The target was a DUF7249 family protein from Peptoniphilus, or possibly one domain of it. The site lay along helices and their adjoining loops, and the binder was a 126-residue nanobody.

Target sequence: MKNTTYNGYKNYNTWNIALWISNNYNLYNLAVDFMNNFKGQAPYKKFIEFLELSNSKTPDNVKYIDNKLSYRELNSFMRDLI

Starting nanobody: QVQLVESGGGPVEAGGSLRLSCAASGRRIRAYLLAWFRQAPGKEREFLSVLIGFGGRASIADSVKGRFTMSRDPAKITVYLQMNGLKPEDTAVYYCAALDVLKNGSPFIPEDYADWGQGTQVTVSS

A model of the two together, with the target as the first chain:
Amino acid sequence: MKNTTYNGYKNYNTWNIALWISNNYNLYNLAVDFMNNFKGQAPYKKFIEFLELSNSKTPDNVKYIDNKLSYRELNSFMRDLI
Amino acid sequence: QVQLVESGGGPVEAGGSLRLSCAASGRRIRAYLLAWFRQAPGKEREFLSVLIGFGGRASIADSVKGRFTMSRDPAKITVYLQMNGLKPEDTAVYYCAALDVLKNGSPFIPEDYADWGQGTQVTVSS
């Protein structure tokens, strides 16, 4: 059972992804542009795969694709950018 | 780590048009911002345009707004600079450059770009 959160996210790793997409000006602008043109469900993984970031990490060493992540929360985060 | 190859430069009469192409390739190429700069002899590199995203939106320098437009082939990682109403003052080497979006650099500052093409000469005669 999940009964902890980190700054409103399931865990630190999920929060850290959202943090870096929000705080990196260039990545943020690409994410907004992606969402303005995205038609479908589950945008987060599609965005990461499109940019070929599946094997990349945030500056805090959090993998962009990891089974610890809440993809539901990251999809909601992506939708809220627009 | 990315490769950029410009083409389409050459001589052109004042008032004429040219379309420059930049073929981009490399690892994670979609995670790079692609931009156009130019450099006249003895001058600093001048920002012209950068694509903000995949839908064709670009930021264009005020000095060329209305005459130059930047676009991309959605099926390929090729970007274009359409130059209309060319003037002798547009004579320069035109460069394509790439900025890794994982770096926190400014898309308007040439020193923040690590990857550059070799350039293509544009010469506008009166």
């Amino acid at each position: 059972m999940k009964n902890t959160t980190y700054n409103g996210y399931k865990n630190y790793n999920t929060w850290n992804i959202a943090l870096w997409i929000s705080n990196n000006y260039n990545l943020y602008n690409l994410a907004v542009d992606f969402m303005n043109n995205f038609k479908g469900q589950a945008p987060y993984k599609k965005f990461i795969e499109f940019l070929e970031l599946s094997n990349s990490k945030t500056p805090d060493n959090v993998k962009y694709i990891d089974n610890k992540l809440s993809y539901r929360e990251l999809n909601s985060f992506m939708r809220d950018l627009i | 780590q990315v490769q950029l190859v410009e083409s389409g430069g050459g001589p052109v009469e004042a008032g004429g048009s040219l379309r420059l192409s930049c073929a981009a390739s490399g690892r994670r190429i979609r995670a790079y911002l692609l931009a156009w700069f130019r450099q006249a002899p003895g001058k600093e590199r001048e920002f012209l345009s950068v694509l903000i995203g995949f839908g064709g939106r670009a930021s264009i320098a005020d000095s060329v707004k209305g005459r130059f437009t930047m676009s991309r082939d959605p099926a390929k990682i090729t970007v274009y600079l359409q130059m209309n109403g060319l003037k002798p003052e547009d004579t320069a080497v035109y460069y394509c450059a790439a900025l890794d979006v994982l770096k926190n650099g400014s898309p308007f500052i040439p020193e923040d770009y690590a990857d550059w093409g070799q350039g293509t000469q544009v010469t506008v005669s009166s």

On the target, Leu30, Phe50, Leu51 and Leu53 offered hydrophobic surface, while Asn24, Asn26, Asp33 and Glu52 offered polar partners. The nanobody met them with its three binding loops, CDR1, CDR2 and CDR3. Numbering runs sequentially along each chain and follows no antibody scheme. All structures and effects on binding described here were computed, not measured. Each design was made from, and compared with, the best one so far, called the parent.

The first design combined p.Arg28Lys in CDR1 with p.Leu102Lys in CDR3. Arg28 had rested against target Glu52 and Leu53, and Leu102 against that same leucine. Predicted affinity decreased sharply. The nanobody could not be placed reliably, leaving no new contacts to interpret, although a charge beside the target's hydrophobic Leu53 was a plausible liability.

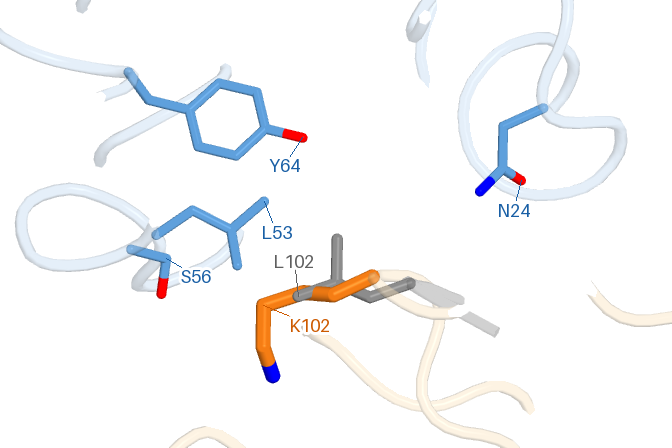
The p.Leu102Lys substitution near target Leu53 and Tyr64, with the old side chain gray, the new one orange and target residues blue. Each close-up shows one of several predicted models, with close polar atoms joined by dashes; the text goes by what most predictions agree on, which may be fewer bonds.

The next design carried p.Arg28Gln, p.Leu102Ile and p.Pro107Ser. In the parent, Arg28 and Leu102 shared target Leu53, and Pro107 in CDR3 lay against target Tyr25. This was a poorer predicted binder. Gln28 hydrogen-bonded to target Ser56 and the Glu52 backbone but left Leu53, which Ile102 still touched, and Ser107 only grazed target Asn26. The new polar contacts may not have repaid the lost packing.

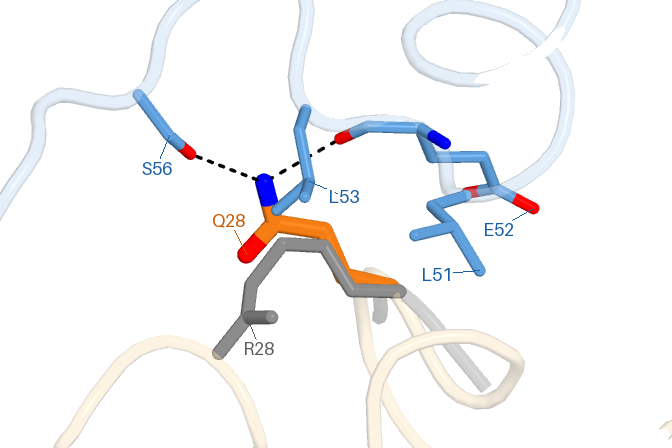
The p.Arg28Gln substitution beside target Glu52, Leu53 and Ser56.

With p.Arg30Phe and p.Pro107Asn, the residues replaced were a CDR1 arginine lying on target Phe50 and Leu51 and the proline on target Tyr25. The modelled interaction stayed about as strong, and the parent was retained. Phe30 kept only the Phe50 contact, while Asn107 hydrogen-bonded to target Asn26. Gains and losses may have roughly cancelled.

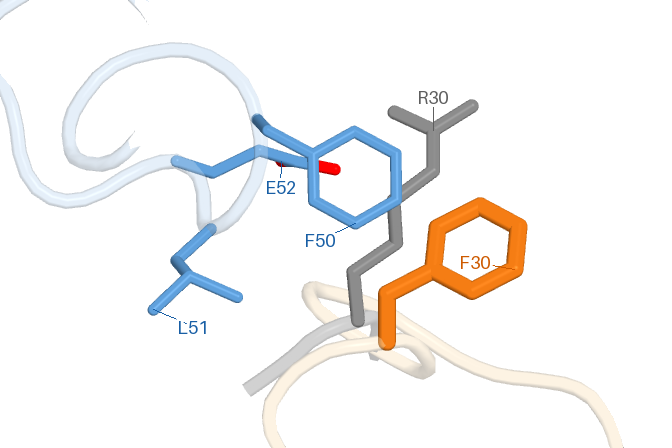
The p.Arg30Phe substitution with target Phe50, Leu51 and Glu52.

Another design brought together p.Arg28His, p.Leu33Arg and p.Lys103Asn. Arg28 had covered target Glu52 and Leu53, Leu33 in CDR1 had contacted target Asn26 and Leu30, and Lys103 in CDR3 had skimmed target Asn24 and Asn26. It came out far behind in the prediction. His28 and Arg33 hydrogen-bonded to Glu52 and Asn26, respectively, but each lost its leucine partner, and Asn103 made no lasting contact. Again, exchanging hydrophobic packing for hydrogen bonds seemed a poor trade.

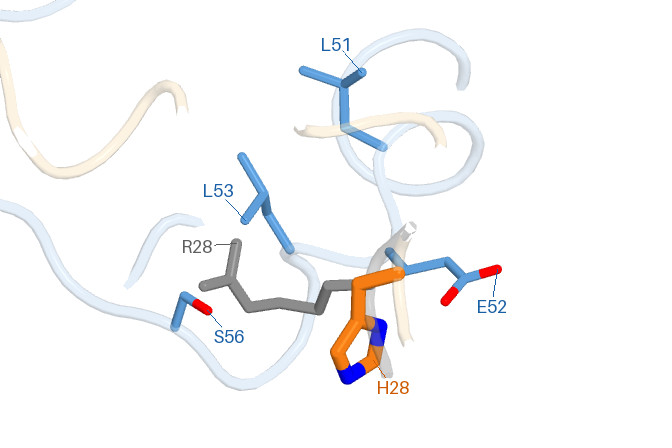
The p.Arg28His substitution near target Glu52 and Leu53.

The pair p.Ile52Met and p.Val101Ile came next. Ile52 in CDR2 had scarcely reached target Asn29 and Leu30, whereas Val101 in CDR3 sat against target Asn26 and Leu30 with its backbone bonded to Asn24. The modelled interaction got much weaker. Met52 reached target Tyr25 and Ile101 added target Leu51, but binder Ala31 lost Leu51 and binder Arg28 lost Leu53. Extra bulk at position 101 may have crowded CDR1, though the methionine could also have contributed.

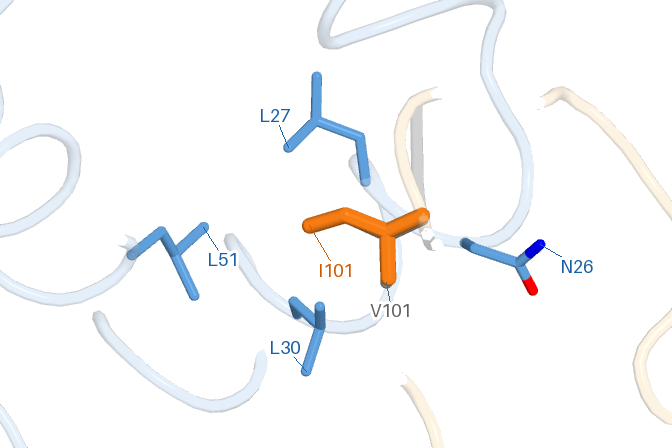
The p.Val101Ile substitution among target Asn26, Leu27, Leu30 and Leu51.

In the following design, p.Phe54Leu accompanied p.Leu102Tyr. Phe54 in CDR2 had nestled against target Leu30, Phe50 and Leu51, its backbone bonded to Asp33, while Leu102 touched target Leu53. Together they were predicted to be very harmful, and no dependable arrangement of the complex emerged. Removing one ring and adding another may have spoiled the fit, but there were no contacts to confirm this.

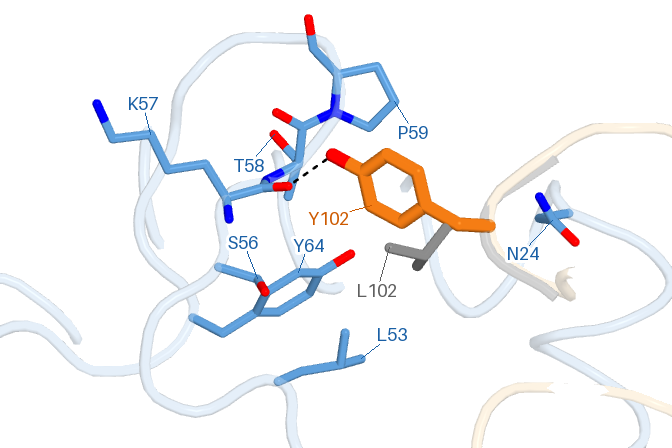
The p.Leu102Tyr substitution with target Leu53, Ser56, Pro59 and Tyr64.

Then p.Ile29Asn, p.Phe54Val and p.Lys103Arg were combined. Besides the ring on the hydrophobic patch, these replaced two marginal residues, Ile29 near target Glu52 and Lys103 near target Asn24 and Asn26. The result was a far poorer predicted binder. Val54 touched target Phe34 and Phe50 but neither Leu30 nor Leu51. Asn29 settled on target Glu52 and Leu53 as binder Arg28 lost both, and Arg103 stayed marginal. Either the missing ring or the rearranged CDR1 could have been responsible.

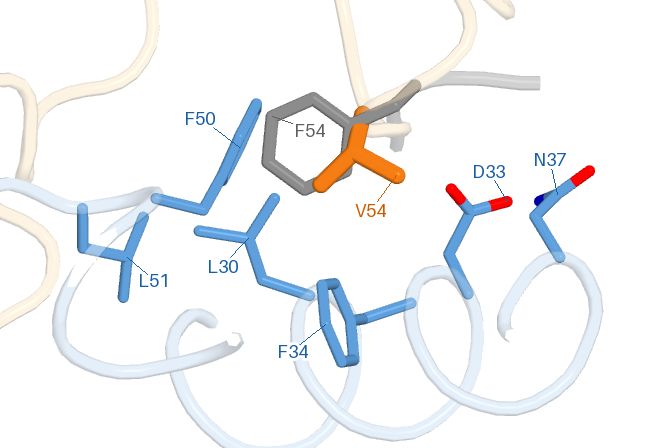
The p.Phe54Val substitution facing target Leu30, Phe34, Phe50 and Leu51.

On its own, p.Phe54Tyr added a hydroxyl to the ring that lay against target Leu30, Phe50 and Leu51. Predicted affinity increased, and this design became the parent. Tyr54 kept Leu30, Phe50 and the backbone bond to target Asp33, though it lost Leu51, and binder Leu33 lost Leu30. These contacts did not explain the gain. A more polar ring tip may have suited a partly exposed position.

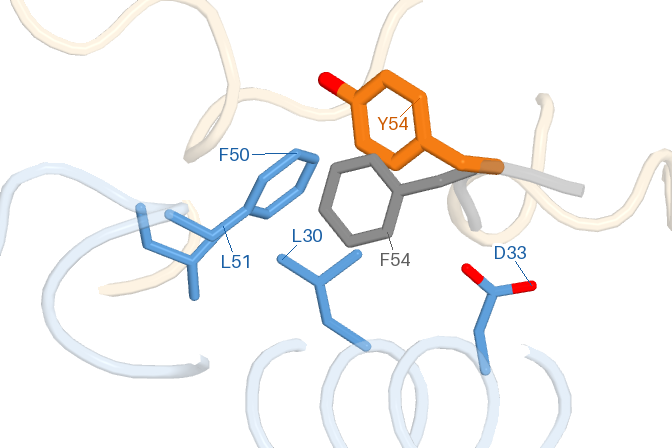
The p.Phe54Tyr substitution with target Leu30, Asp33, Phe50 and Leu51.

That parent received p.Arg30Tyr and p.Gly55Met. Its Arg30 lay on target Phe50, hydrogen-bonded to that residue's backbone and formed a salt bridge with target Glu52, while Gly55 in CDR2 made a backbone bond to target Asp33. The modelled interaction got weaker. Tyr30 retained only the packing, Met55 touched target Asn37 instead of bonding to Asp33, and binder Tyr54 lost Leu30. Giving up links to both acidic residues was a likely cost.

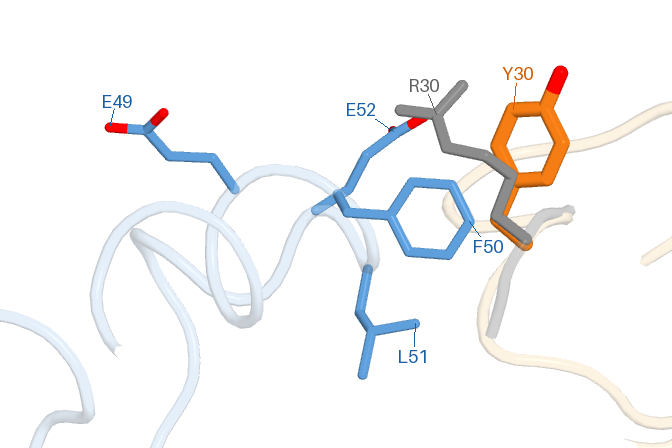
The p.Arg30Tyr substitution beside target Phe50 and Glu52.

Next, p.Ala31Ser and p.Gly55Ser altered the CDR1 alanine resting on target Leu51 and the glycine bonded to target Asp33. The design came out ahead in the prediction, so both serines joined Tyr54 in the parent. Ser31 hydrogen-bonded to the Leu51 backbone and touched target Leu51 and Leu53. Ser55 kept the backbone bond to Asp33 and added one from its side chain. Elsewhere, binder Leu102 reached target Tyr64. Small hydroxyl groups probably supplied hydrogen bonds without crowding their neighbours, although neither serine was tested alone.

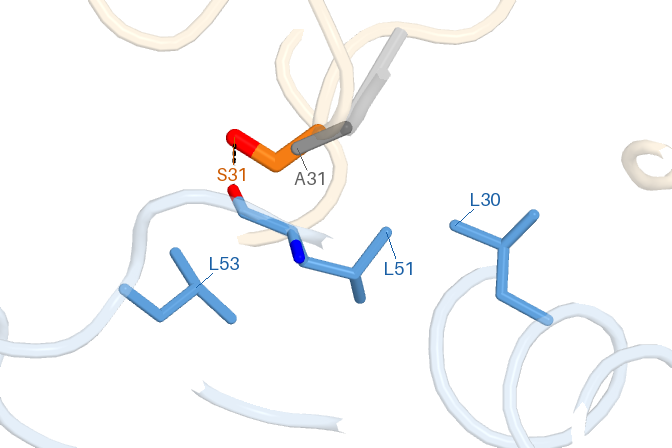
The p.Ala31Ser substitution near target Leu30, Leu51 and Leu53.

The single substitution p.Val101Ala trimmed the side chain lying against target Asn26 and Leu30. It was predicted to be harmless but no improvement, and the parent stood. Ala101 kept Asn26 and its backbone bond to target Asn24 while losing Leu30. Binder Leu102 gained a backbone bond to Asn24, perhaps offsetting some loosened CDR1 contacts.

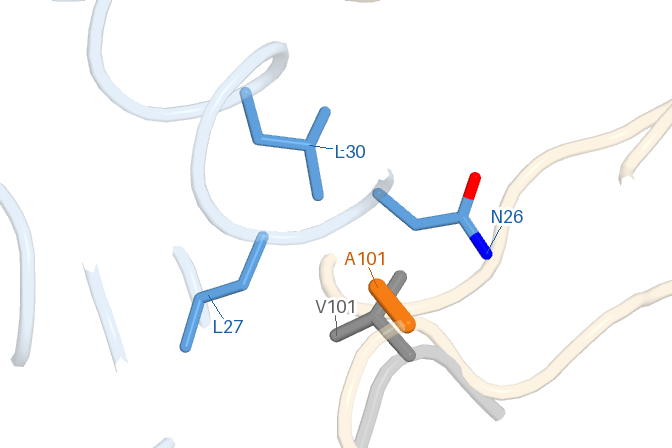
The p.Val101Ala substitution with target Asn26, Leu27 and Leu30.

Adjacent CDR2 residues changed in p.Gly53Gln and p.Tyr54Leu. Gly53 had only brushed target Leu30 and Asp33, and Tyr54 lay on target Phe50 with its backbone bonded to Asp33. Predicted affinity decreased. Gln53 leaned on Asp33, and Leu54 kept the bond while contacting target Leu30, Phe34 and Phe50, but binder Ile52 lost target Asn29. Wider contact perhaps could not replace a flat aromatic ring, or the loop may have needed glycine's flexibility.

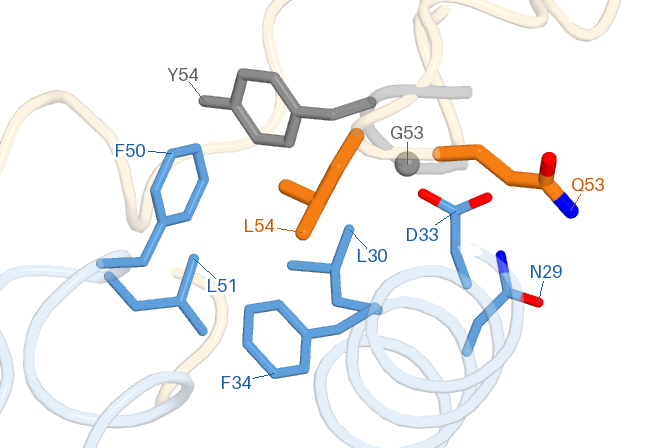
The p.Tyr54Leu and p.Gly53Gln substitutions near target Leu30, Asp33, Phe34 and Phe50.

Within CDR1, p.Ser31Tyr and p.Leu33Pro replaced the serine fitted against target Leu51 and Leu53 and the leucine on target Asn26 and Leu30. This design fell far behind in the prediction, with no trustworthy placement on the target. Tyrosine may have been too large for the space, and proline, which restricts the backbone and lacks an amide hydrogen, may have distorted the loop.

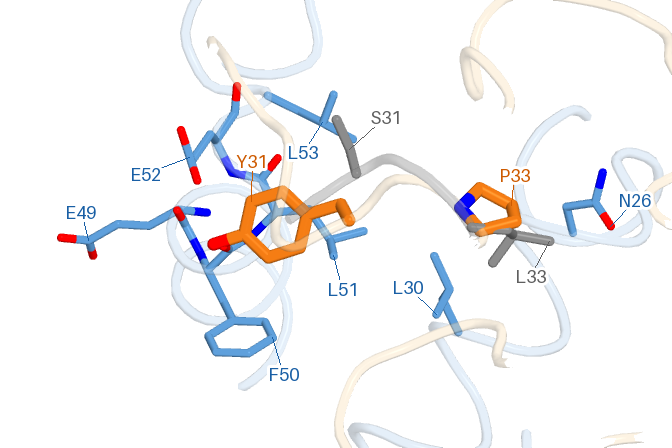
The p.Ser31Tyr and p.Leu33Pro variant laid onto the parent's pose, with target Asn26, Leu30, Leu51 and Leu53.

The substitutions p.Ile29Val and p.Ile52Leu changed one isoleucine that hardly met target Glu52 and another that rested on target Asn29. Predicted affinity held about level, and neither was adopted here. Val29 remained at the fringe, while Leu52 only skimmed target Asn29 and Leu30. Both positions seemed to accept a similar aliphatic side chain.

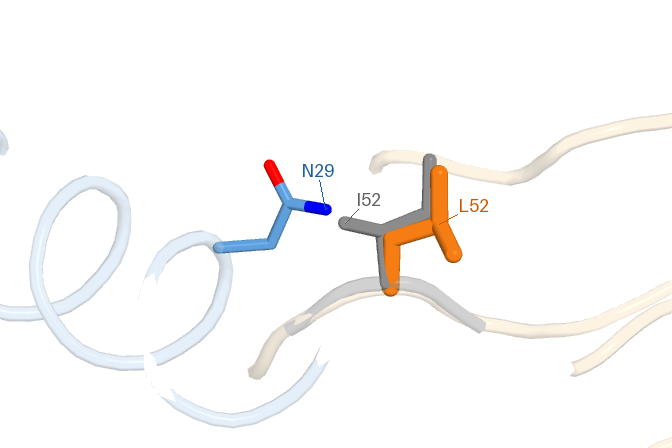
The p.Ile52Leu substitution beside target Asn29.

In CDR3, p.Ile109Arg put a charge at a position with no persistent target contact. The modelled interaction was essentially unchanged, so the parent remained. Arg109 did not engage the target either, which probably explained why so different a side chain mattered so little.

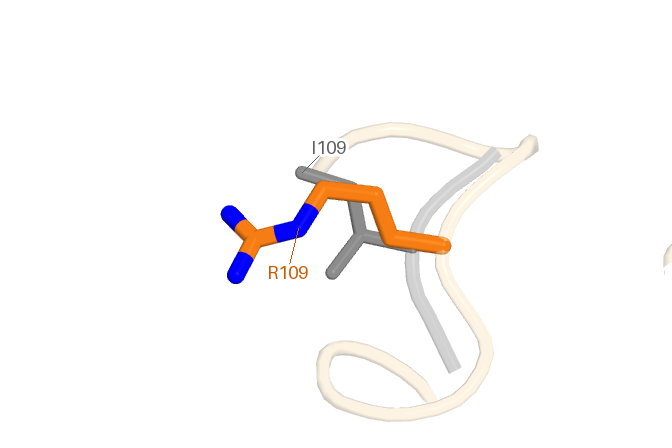
The p.Ile109Arg substitution, with no target residue near enough to draw.

Another design joined p.Ser31Ile, p.Val101Tyr and p.Leu102Gln. Ser31 had bonded to the target's Leu51 backbone, Val101 had touched target Asn26 and Leu30, and Leu102 had spanned target Leu53 and Tyr64. A large decrease in predicted affinity followed. Tyr101 spread over target Leu27, Leu30, Leu51 and Leu53 and took over the bond to Leu51. Ile31 shifted to target Glu52, Gln102 lost Tyr64, and binder Arg28 exchanged its packing for hydrogen bonds. The larger side chains appeared to compete for space that the parent already filled well.

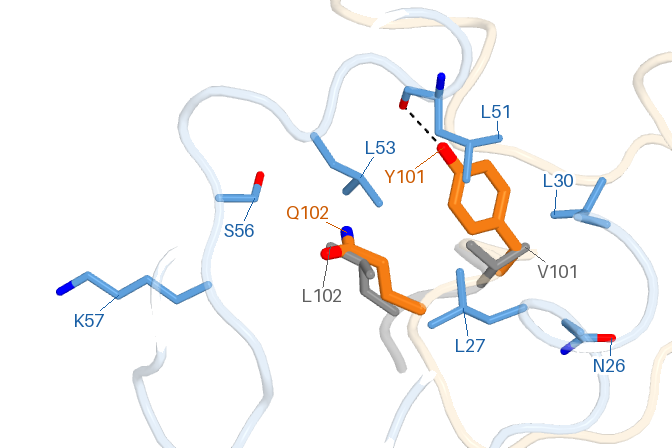
The p.Val101Tyr and p.Leu102Gln substitutions among target Leu27, Leu30, Leu51 and Leu53.

Then p.Ile52Leu was made alone, at the residue resting on target Asn29. It was predicted to be neutral, leaving the parent in place. Leu52 again made only glancing contact with target Asn29 and Leu30, suggesting that close packing there contributed little.

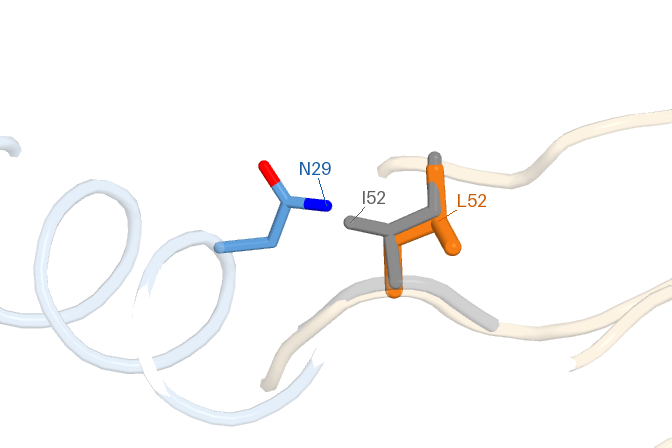
The lone p.Ile52Leu substitution with target Asn29.

The same p.Ile52Leu was next paired with p.Arg28His, replacing the arginine that lay across target Glu52 and Leu53. The modelled interaction became far weaker. His28 touched and hydrogen-bonded to Glu52 but missed Leu53, binder Ser31 lost its bond to the target's Leu51 backbone, and Leu52 stayed peripheral. Because p.Ile52Leu alone had been neutral, the histidine was the likely cause. Arginine's long, positively charged side chain probably suited an acidic residue and a leucine lying side by side.

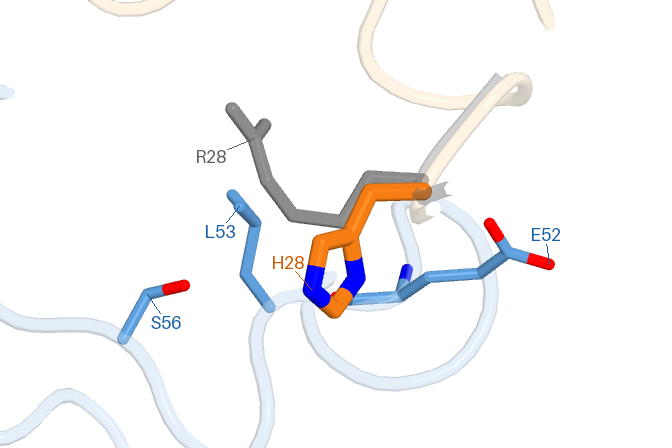
The p.Arg28His substitution with target Glu52, Leu53 and Ser56.

A further design combined p.Ile52Leu, p.Val101Ala and p.Gly105Leu. Ile52 had touched target Asn29, Val101 had lain on target Asn26 and Leu30, and Gly105 in CDR3 had made a backbone bond to Asn26. The combination was predicted to be helpful and became the parent. Leu52 held Asn29, Ala101 kept Asn26, and Leu105 preserved the backbone bond. Binder Arg57 gained a hydrogen bond to Asn29, while binder Leu102 gained a backbone bond to target Asn24 and packing against target Leu27. The first two substitutions had each been neutral alone, pointing to Leu105 or to the combination. Since its side chain made no new contact, Leu105 may have steadied the loop.

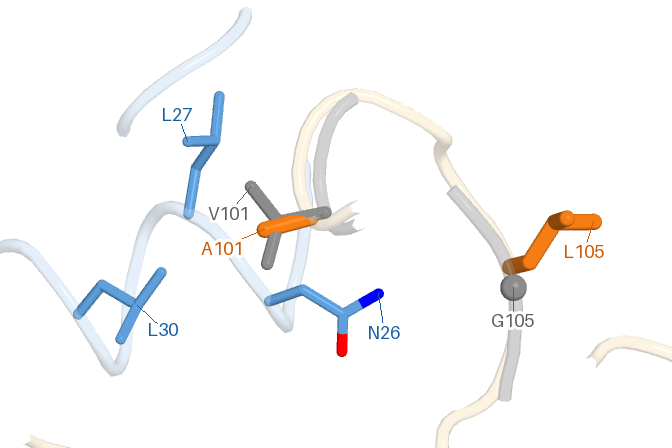
The p.Val101Ala and p.Gly105Leu substitutions near target Asn26, Leu27 and Leu30.

This last design was the best overall, a far better predicted binder than the starting nanobody, with a confidently modelled interface. It carried p.Ala31Ser, p.Ile52Leu, p.Phe54Tyr, p.Gly55Ser, p.Val101Ala and p.Gly105Leu.

Final sequence: QVQLVESGGGPVEAGGSLRLSCAASGRRIRSYLLAWFRQAPGKEREFLSVLLGYSGRASIADSVKGRFTMSRDPAKITVYLQMNGLKPEDTAVYYCAALDALKNLSPFIPEDYADWGQGTQVTVSS

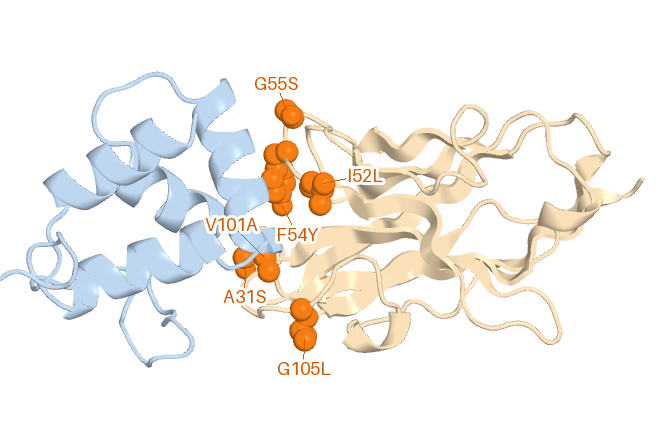
The whole final complex, with the target pale blue, the binder pale orange and side chains that differ from the start as orange spheres.

The predictions favored a binder that covered the target's hydrophobic residues and added hydrogen bonds without disturbing that cover. In CDR1, this meant arginine at 28 across target Glu52 and Leu53, a small serine at 31 against target Leu51, and leucine at 33 on target Leu30. Binder Arg30 supplied a salt bridge to Glu52, although phenylalanine was tolerated there in one pairing. In CDR2, the preference was for an aromatic ring at 54 against target Phe50, with tyrosine ahead of phenylalanine, and a serine at 55 bonded to target Asp33. In CDR3, it was for alanine or valine at 101, leucine at 102 against target Leu53, and a backbone positioned to bond with target Asn24 and Asn26, possibly helped by leucine at 105. Binder positions 29 and 52 accepted conservative substitutions, and 109 accepted a charge.

The predictions argued against replacing binder Arg28, Leu33 or Leu102, removing the ring at 54, or adding bulk at 31 or 101. Most of those warnings came from combined substitutions, so individual blame remained uncertain. Across them, new contacts seldom made up for dislodging the packing already in place around target Leu51 and Leu53.